Mutational analysis of a nanobody designed against an Emiliania huxleyi PUB domain-containing protein

Target, the PUB domain-containing protein: MTEALRSHVRALRAESGEKFDAALDTCKTLLQNVLEQPDEAKFRTIRLGNAAFHQRLGQFPSGIALLRSLGFEDANAADGSPGGDGLPAYLALPASS

Starting nanobody, numbered sequentially along the chain: QVQLVESGGGLVQPGGSLRLSCAASGFTISKYDMYWVRQAPGKGPEWLSHMFSKDGSTKYTDSVKGRFTISRDNAKNTLYLQMNSLKPDDTAVYYCVASNIYDDERDYWGQGTQVTVSS

Predicted structure:
């Protein structure tokens, strides 16, 4: 797990270039919000089609891999629809800690 | 009702300038990541400029860096794109986009404004 996390961070740096600091800060903020407010459902759900998420982090395959390494799981829309381009509609962090 | 309305597009000669406006209602623009996106005929959308909600810092794609400037006027709840040294390749429909990373329903798009750069 720890080595996989480091590997994803190295790949993110290579993929993101000058956007790396913003991408990493986005990961940090997403985690901090969950840790500070663990019962707040909105912090445990990421819509992959969200433009702010995509532009900051989600456009990078290693950004998605990083979130999966941290426990986020694929989820579809309420009607069962997946996201586009082979991606799920959402990433969701299960309530079990 | 969330609404974004772009204006300021038009026909301009190469080397000219235009200033686009995006008037927002139904939300406070300083709480959203704000973008300018353009779509030229036969091409996919190009995300040109990003103003981060957190600190108001700005980023640009290489094709417009140094020529275009994103800014906002919080009192008027309006986003701007100053476009200088325009080229024929800048011809496109320009959209204003608002996104909050925790909005699980949608991003908000304006109707677009046409910019045509032609001699």
């Amino acid at each position: 797990m720890t080595e996989a996390l480091r590997s994803h961070v190295r790949a993110l740096r290579a993929e993101s270039g000058e956007k790396f600091d913003a991408a990493l800060d986005t990961c940090k903020t997403l985690l901090q919000n969950v840790l500070e407010q663990p019962d707040e459902a909105k912090f445990r759900t990421i819509r992959l089609g969200n433009a702010a998420f995509h532009q900051r982090l989600g456009q990078f395959p290693s950004g998605i891999a990083l979130l999966r390494s941290l426990g986020f799981e694929d989820a579809n829309a309420a009607d069962g629809s997946p996201g586009g381009d082979g991606l799920p509609a959402y990433l969701a962090l299960p309530a079990s800690s | 009702q969330v609404q974004l309305v772009e204006s300021g597009g038009g026909l301009v000669q190469p080397g000219g300038s235009l200033r686009l406006s995006c008037a927002a209602s139904g939300f406070t623009i300083s709480k959203y990541d704000m973008y300018w996106v353009r779509q030229a005929p036969g091409k996919g959308p190009e995300w040109l400029s990003h103003m981060f909600s957190k600190d108001g810092s700005t980023k640009y794609t290489d094709s417009v860096k140094g020529r275009f400037t994103i800014s906002r006027d919080n009192a008027k709840n309006t986003l701007y794109l100053q476009m200088n040294s325009l080229k024929p390749d800048d011809t496109a429909v320009y959209y204003c986009v608002a996104s909050n990373i925790y909005d699980d329903e949608r991003d908000y798009w304006g109707q677009g404004t046409q910019v045509t750069v032609s001699s």

All structures and effects on binding described here were computed rather than measured.

1. The first round changed the starting nanobody's tyrosine 35 to isoleucine and serine 99 to phenylalanine. Tyr35 (CDR1) had rested against the target's Ala51 and Gln55, while Ser99 (CDR3) had hydrogen-bonded to Asn50 and the Ala52 backbone and touched both alanines. The pair was predicted to destabilize the complex severely and was discarded. No reliable pose emerged, possibly because phenylalanine crowded the serine's site and could not replace its hydrogen bonds.

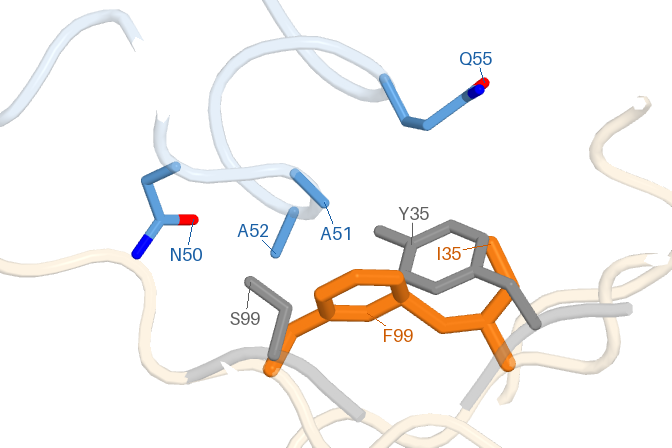
Serine 99 to phenylalanine and tyrosine 35 to isoleucine, with old side chains in gray, new ones in orange and target Asn50, Ala51, Ala52 and Gln55 in blue. Only one of the repeated predictions is pictured each time, with dashes for its possible hydrogen bonds; the description keeps to bonds found in a majority of the models.

2. Tyrosine 35 to arginine was combined with serine 53 to aspartate, at a CDR2 position that had only grazed the target's Arg56. The variant scored far below its parent, still the starting design, and was dropped. It could not be placed with confidence; a charge may have suited the surface around the target's Ala51 less well than an aromatic ring.

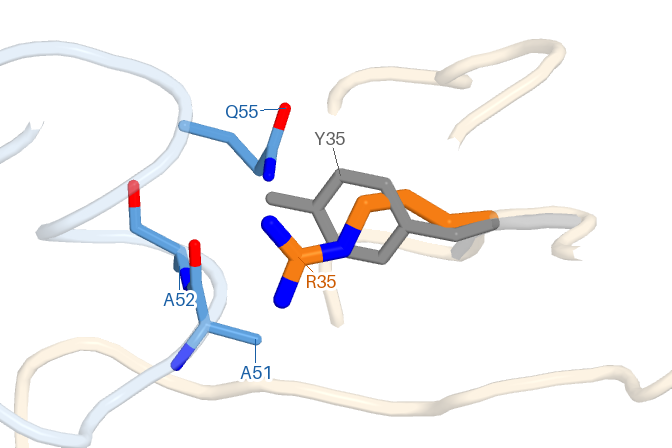
Tyrosine 35 to arginine, overlaid on the parent's pose, with target Ala51, Ala52 and Gln55.

3. Next came aspartate 33 to asparagine and aspartate 104 to threonine. Asp33 (CDR1) had touched the target's Ala52 and formed a salt bridge with Arg56, whereas Asp104 (CDR3) had hardly reached Arg47. Affinity was expected to fall sharply, so the parent stayed. The pose became uncertain, plausibly because neutral asparagine could not keep the salt bridge.

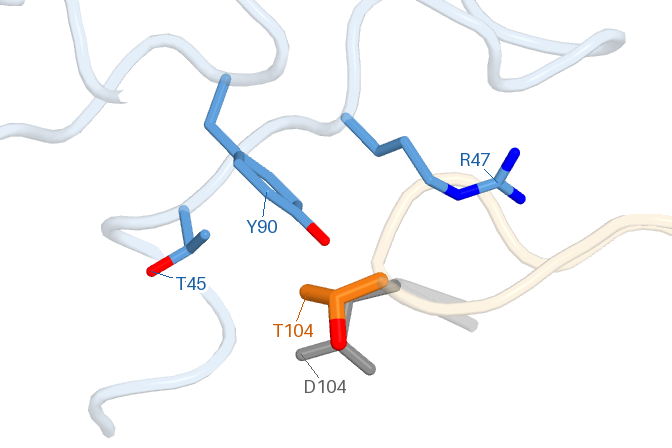
Aspartate 104 to threonine, with target Thr45, Arg47 and Tyr90.

4. Serine 99 to leucine altered the hydrogen-bonding partner of the target's Asn50 and Ala52, and glutamate 105 to proline altered a CDR3 residue at the fringe of the target's Arg47. Together they were predicted to destabilize the complex greatly and were not kept. No dependable arrangement was found. Either the missing hydroxyl or proline's constraint on the loop could have been responsible.

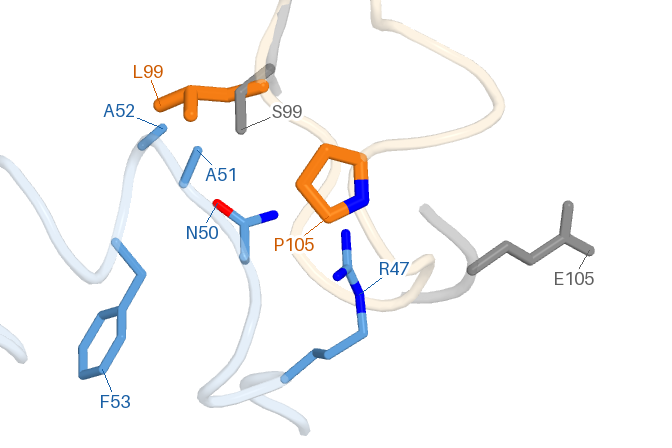
Serine 99 to leucine and glutamate 105 to proline, overlaid on the parent's pose, with target Arg47, Asn50, Ala51, Ala52 and Phe53.

5. This round changed glutamate 105 to tryptophan and aspartate 107 to tyrosine, both in CDR3. Unlike the peripheral Glu105, Asp107 had formed a salt bridge with the target's Arg47, lain against Asn50 and Ala51, and hydrogen-bonded to the Ala51 backbone. Scoring far below the parent, the variant was set aside. Its pose was unresolved, and two bulky rings were probably poor substitutes for acids beside an arginine.

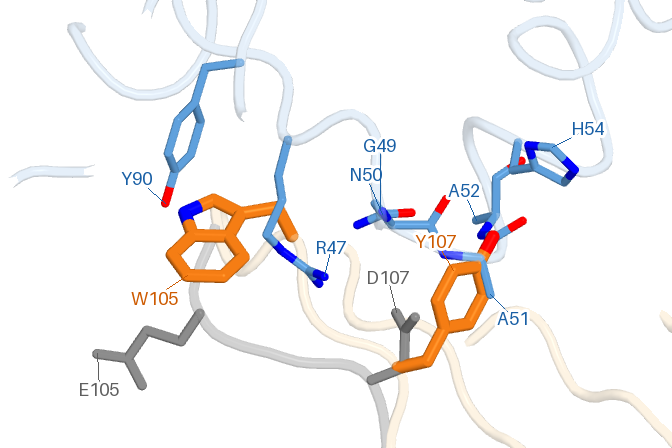
Aspartate 107 to tyrosine and glutamate 105 to tryptophan, overlaid on the parent's pose, with target Arg47, Gly49, Asn50, Ala51, Ala52, His54 and Tyr90.

6. A single mutation, aspartate 103 to glutamine, replaced a CDR3 residue that had only brushed the target's Arg47 and Asn50. It was expected to reduce affinity drastically and was rejected. No credible pose remained, which such faint contacts did not explain; the aspartate may have helped to shape the loop.

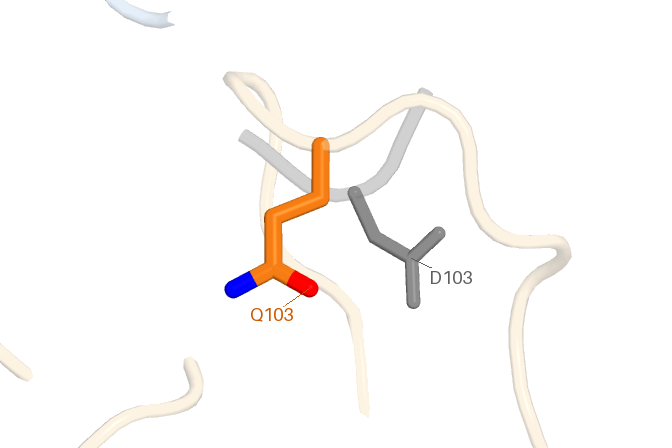
Aspartate 103 to glutamine, with no target residue close enough to be drawn.

7. Phenylalanine 52 to asparagine accompanied serine 99 to isoleucine. Phe52 (CDR2) had lain against the target's Ala22 and Arg56, and Ser99 against the Asn50 to Ala52 segment. A large destabilization was predicted, and the parent was retained. The variant had no trustworthy pose. Like the earlier large hydrophobic replacements for Ser99, isoleucine arrived with a second mutation, so its own effect remained unknown.

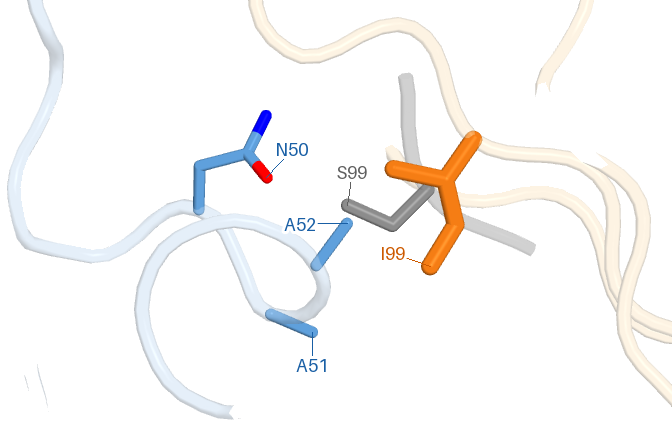
Serine 99 to isoleucine, with target Asn50, Ala51 and Ala52.

8. Phenylalanine 52 to isoleucine was tested alone, replacing the ring beside the target's Ala22 and Arg56. It scored below the parent and was not adopted. Ile52 lost Ala22 and scarcely reached Arg56. Elsewhere, the nanobody's Tyr35 gained contact with the target's Ala52, but its Lys65 lost a salt bridge to Glu18. The position appeared to need phenylalanine's reach and flat face as well as its hydrophobicity.

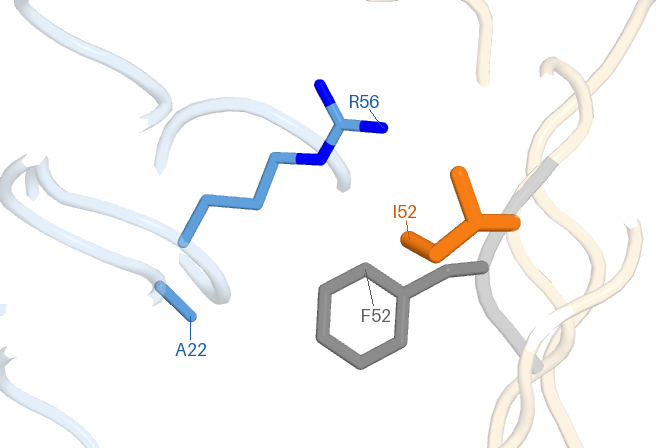
Phenylalanine 52 to isoleucine, with target Ala22 and Arg56.

9. Two CDR3 mutations followed, asparagine 100 to arginine and arginine 106 to glutamate. The Asn100 backbone had hydrogen-bonded to the target's Asn50, and Arg106 had been in marginal contact with Arg47. The pair was predicted to stabilize the complex, and the variant became the parent. Both contacts persisted, while the nanobody's Ile101 gained contact with the target's Ala52, and its Tyr102 with Lys42. Reversing the charge near Arg47 may have relieved repulsion, although neither mutation was isolated.

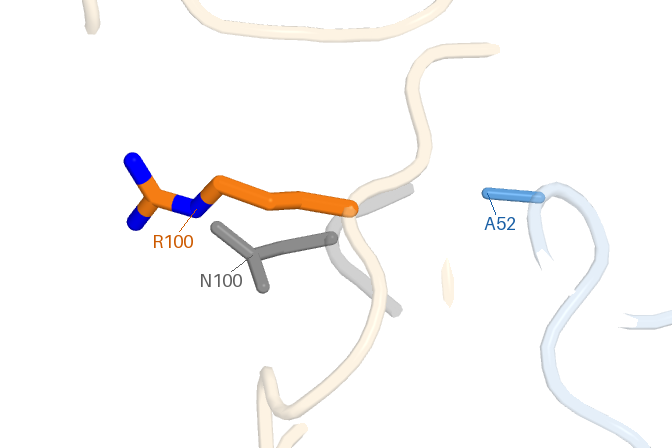
Asparagine 100 to arginine, with target Ala52.

10. Lysine 54 to glutamate reversed the charge of a CDR2 residue that had formed a salt bridge with the target's Asp25. This was expected to enhance affinity and was carried forward. Glu54 paired with the target's Arg56 instead, and the nanobody's Tyr35 lost contact with Ala51. Arg56, already held by the nanobody's Asp33 and Phe52, was apparently the more useful partner.

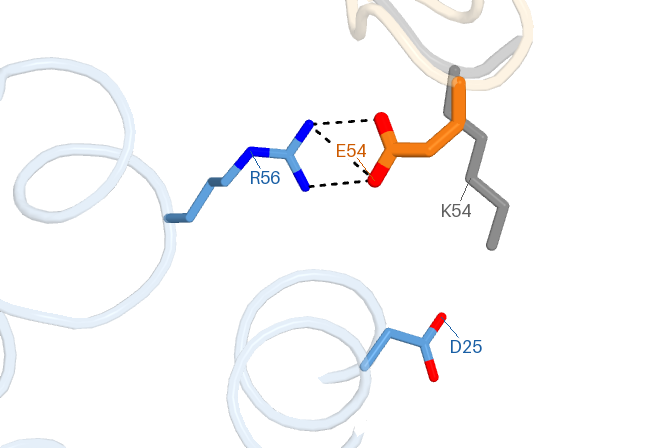
Lysine 54 to glutamate, with target Asp25 and Arg56.

11. On this parent, phenylalanine 52 to isoleucine was paired with arginine 100 to threonine. The old residues had supplied packing against the target's Ala22 and Arg56 and a backbone hydrogen bond to Asn50, respectively. The combination scored far below the parent and was abandoned. No convincing pose was obtained; loss of the ring, already unfavorable alone, probably contributed.

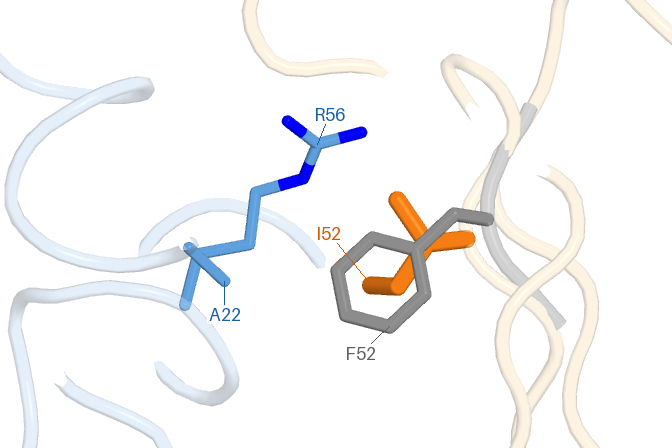
Phenylalanine 52 to isoleucine, with target Ala22 and Arg56.

12. The next mutations were tyrosine 35 to threonine and arginine 100 to serine. Tyr35 had by then rested only on the target's Gln55, and Arg100 had bonded to Asn50 through its backbone. Predicted affinity dropped steeply, leaving the parent in place. The binding mode was undefined, perhaps because threonine was too short to reach the target's Gln55.

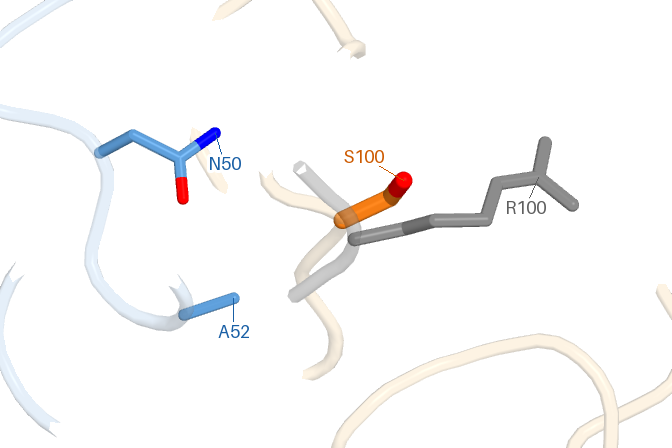
Arginine 100 to serine, with target Asn50 and Ala52.

13. Phenylalanine 52 to histidine was joined by tyrosine 102 to glutamate. Phe52 had covered the target's Ala22 and Arg56, while Tyr102 (CDR3) had nestled against Leu30, Lys42 and Phe43 and hydrogen-bonded to Asn33. The variant was predicted to be much less stable as a complex and was discarded. His52 retained only Arg56, and Glu102 only Phe43. The nanobody's Glu54 lost its salt bridge, although its Asp103 gained a backbone hydrogen bond to the target's Asn50. Both largely nonpolar sites seemed ill suited to more polar residues.

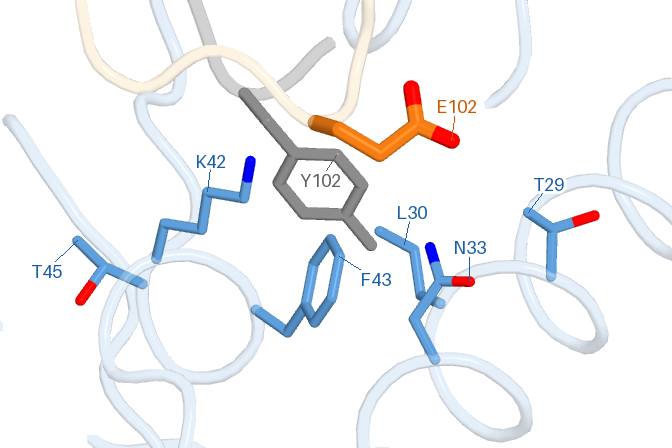
Tyrosine 102 to glutamate, with target Thr29, Leu30, Asn33, Lys42, Phe43 and Thr45.

14. Arginine 100 to threonine, at the backbone contact with the target's Asn50, was combined with glutamate 106 to arginine, at the edge of Arg47. The result scored below the parent, which was kept. Both contacts survived, and the nanobody's Tyr102 settled against the target's Asn33. However, its Ser99 lost a hydrogen bond to the target's Ala51 backbone, and its Glu105 lost a backbone bond to Arg47. This was consistent with a preference for an acid at 106, though threonine may have shared the cost.

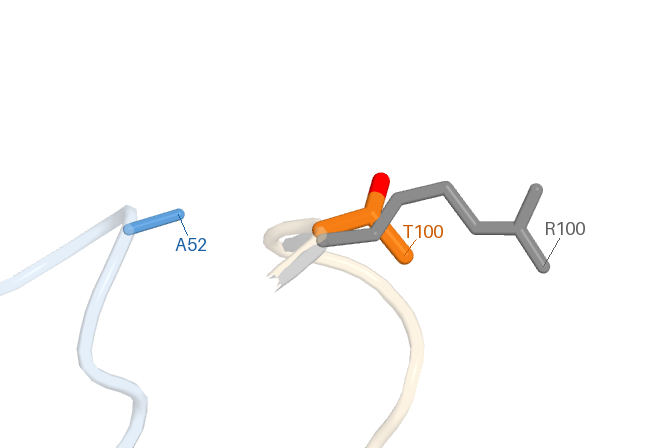
Arginine 100 to threonine, with target Ala52.

15. Tyrosine 35 to histidine and aspartate 107 to proline were made together. Tyr35 had touched the target's Gln55, and Asp107 had engaged Arg47 by a salt bridge and Ala51 by packing and a hydrogen bond. They were expected to reduce affinity greatly and went no further. The nanobody could not be positioned reliably, possibly because proline lacked the carboxylate and stiffened the loop.

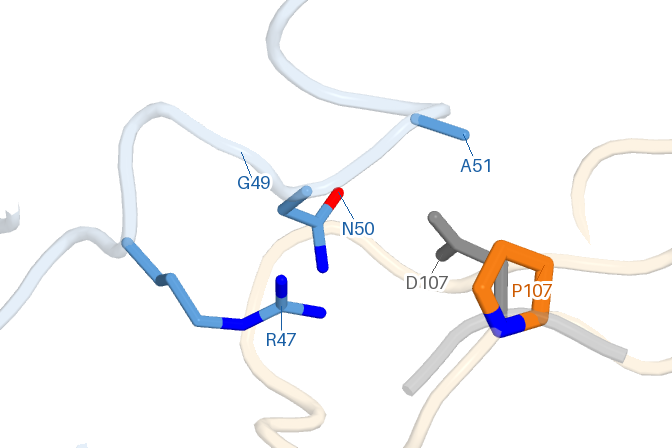
Aspartate 107 to proline, with target Arg47, Gly49, Asn50 and Ala51.

16. Aspartate 33 to phenylalanine and phenylalanine 52 to isoleucine changed two partners of the target's Arg56, which had also touched its Ala52 and Ala22, respectively. This variant scored far below the parent and was rejected. No well-defined pose was found, presumably because Arg56 was deprived of both a countercharge and the ring at 52.

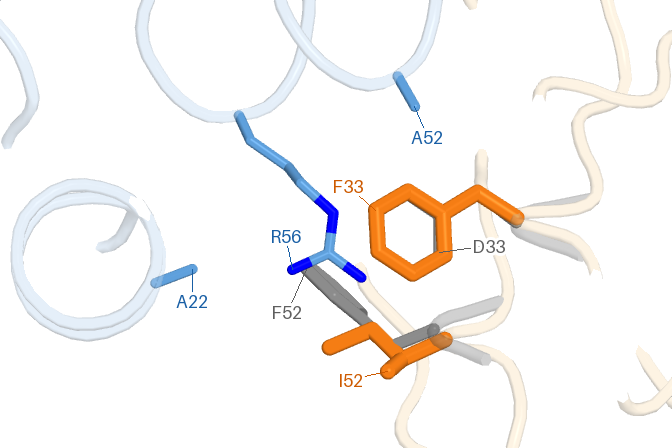
Aspartate 33 to phenylalanine and phenylalanine 52 to isoleucine, overlaid on the parent's pose, with target Ala22, Ala52 and Arg56.

17. Arginine 100 to asparagine restored the original residue at the backbone contact with the target's Asn50, and aspartate 104 to leucine replaced a residue without steady contacts. The pair was predicted to stabilize the complex and was adopted. Asn100 kept its bond, while Leu104 packed against the target's Thr45 and Tyr90 and formed backbone hydrogen bonds with Arg47 and Tyr90. The nanobody's Asp103 gained backbone bonds to the target's Arg47 and Asn50, and its Glu106 gained one to Arg47. Bonds from nanobody Ser99 to target Ala51 and from Glu105 to Arg47 were lost, as was the Tyr102 contact with Lys42. Leucine may have anchored the loop on the target's strands, although it was not tested alone.

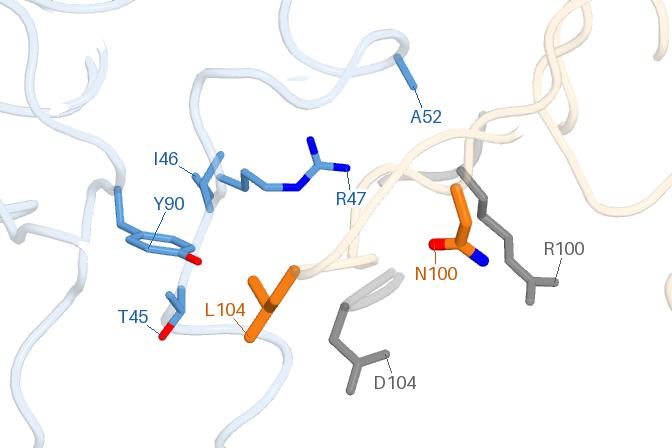
Aspartate 104 to leucine and arginine 100 to asparagine, with target Thr45, Ile46, Arg47, Ala52 and Tyr90.

This last variant was the best overall, scoring far above the starting design with a confidently predicted interface. Its net mutations were lysine 54 to glutamate, aspartate 104 to leucine and arginine 106 to glutamate.

Final nanobody: QVQLVESGGGLVQPGGSLRLSCAASGFTISKYDMYWVRQAPGKGPEWLSHMFSEDGSTKYTDSVKGRFTISRDNAKNTLYLQMNSLKPDDTAVYYCVASNIYDLEEDYWGQGTQVTVSS

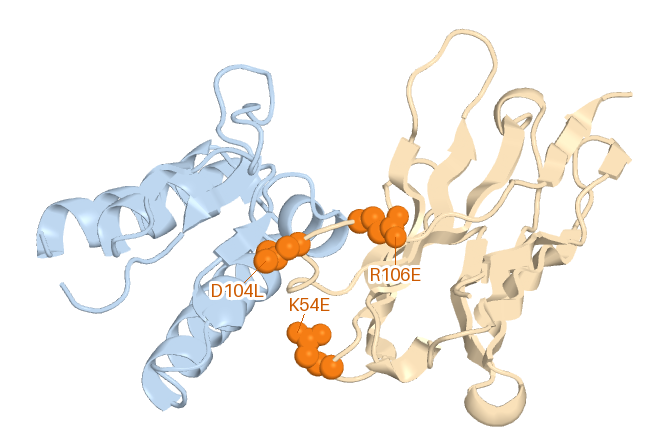
The final complex, with the target in pale blue, the nanobody in pale orange and side chains that differ from the start as orange spheres.

The predictions favored a binder that met the target's two interface arginines with acids: Asp33 and Glu54 at Arg56, and Asp107, with Glu106 nearby, at Arg47. They favored aromatic residues on the target's helices, with Phe52 on Ala22 and Arg56, Tyr35 and Trp47 around Gln55, and Tyr102 on Leu30 and Phe43. In CDR3, the preferred arrangement had a small hydroxyl at 99 against the target's Asn50 to Ala52 segment, aspartate at 103, and leucine at 104 on the target's Thr45 and Tyr90. Position 100 bonded through its backbone and accommodated either asparagine or arginine.

The clearest changes to avoid, each unfavorable alone in the predictions, were isoleucine at 52 and glutamine at 103. Paired mutations also argued, less directly, against bulk at 99, loss of the acids at 33 or 107, replacement of the tyrosines at 35 or 102, proline at 105 or 107, and a positive charge at 106.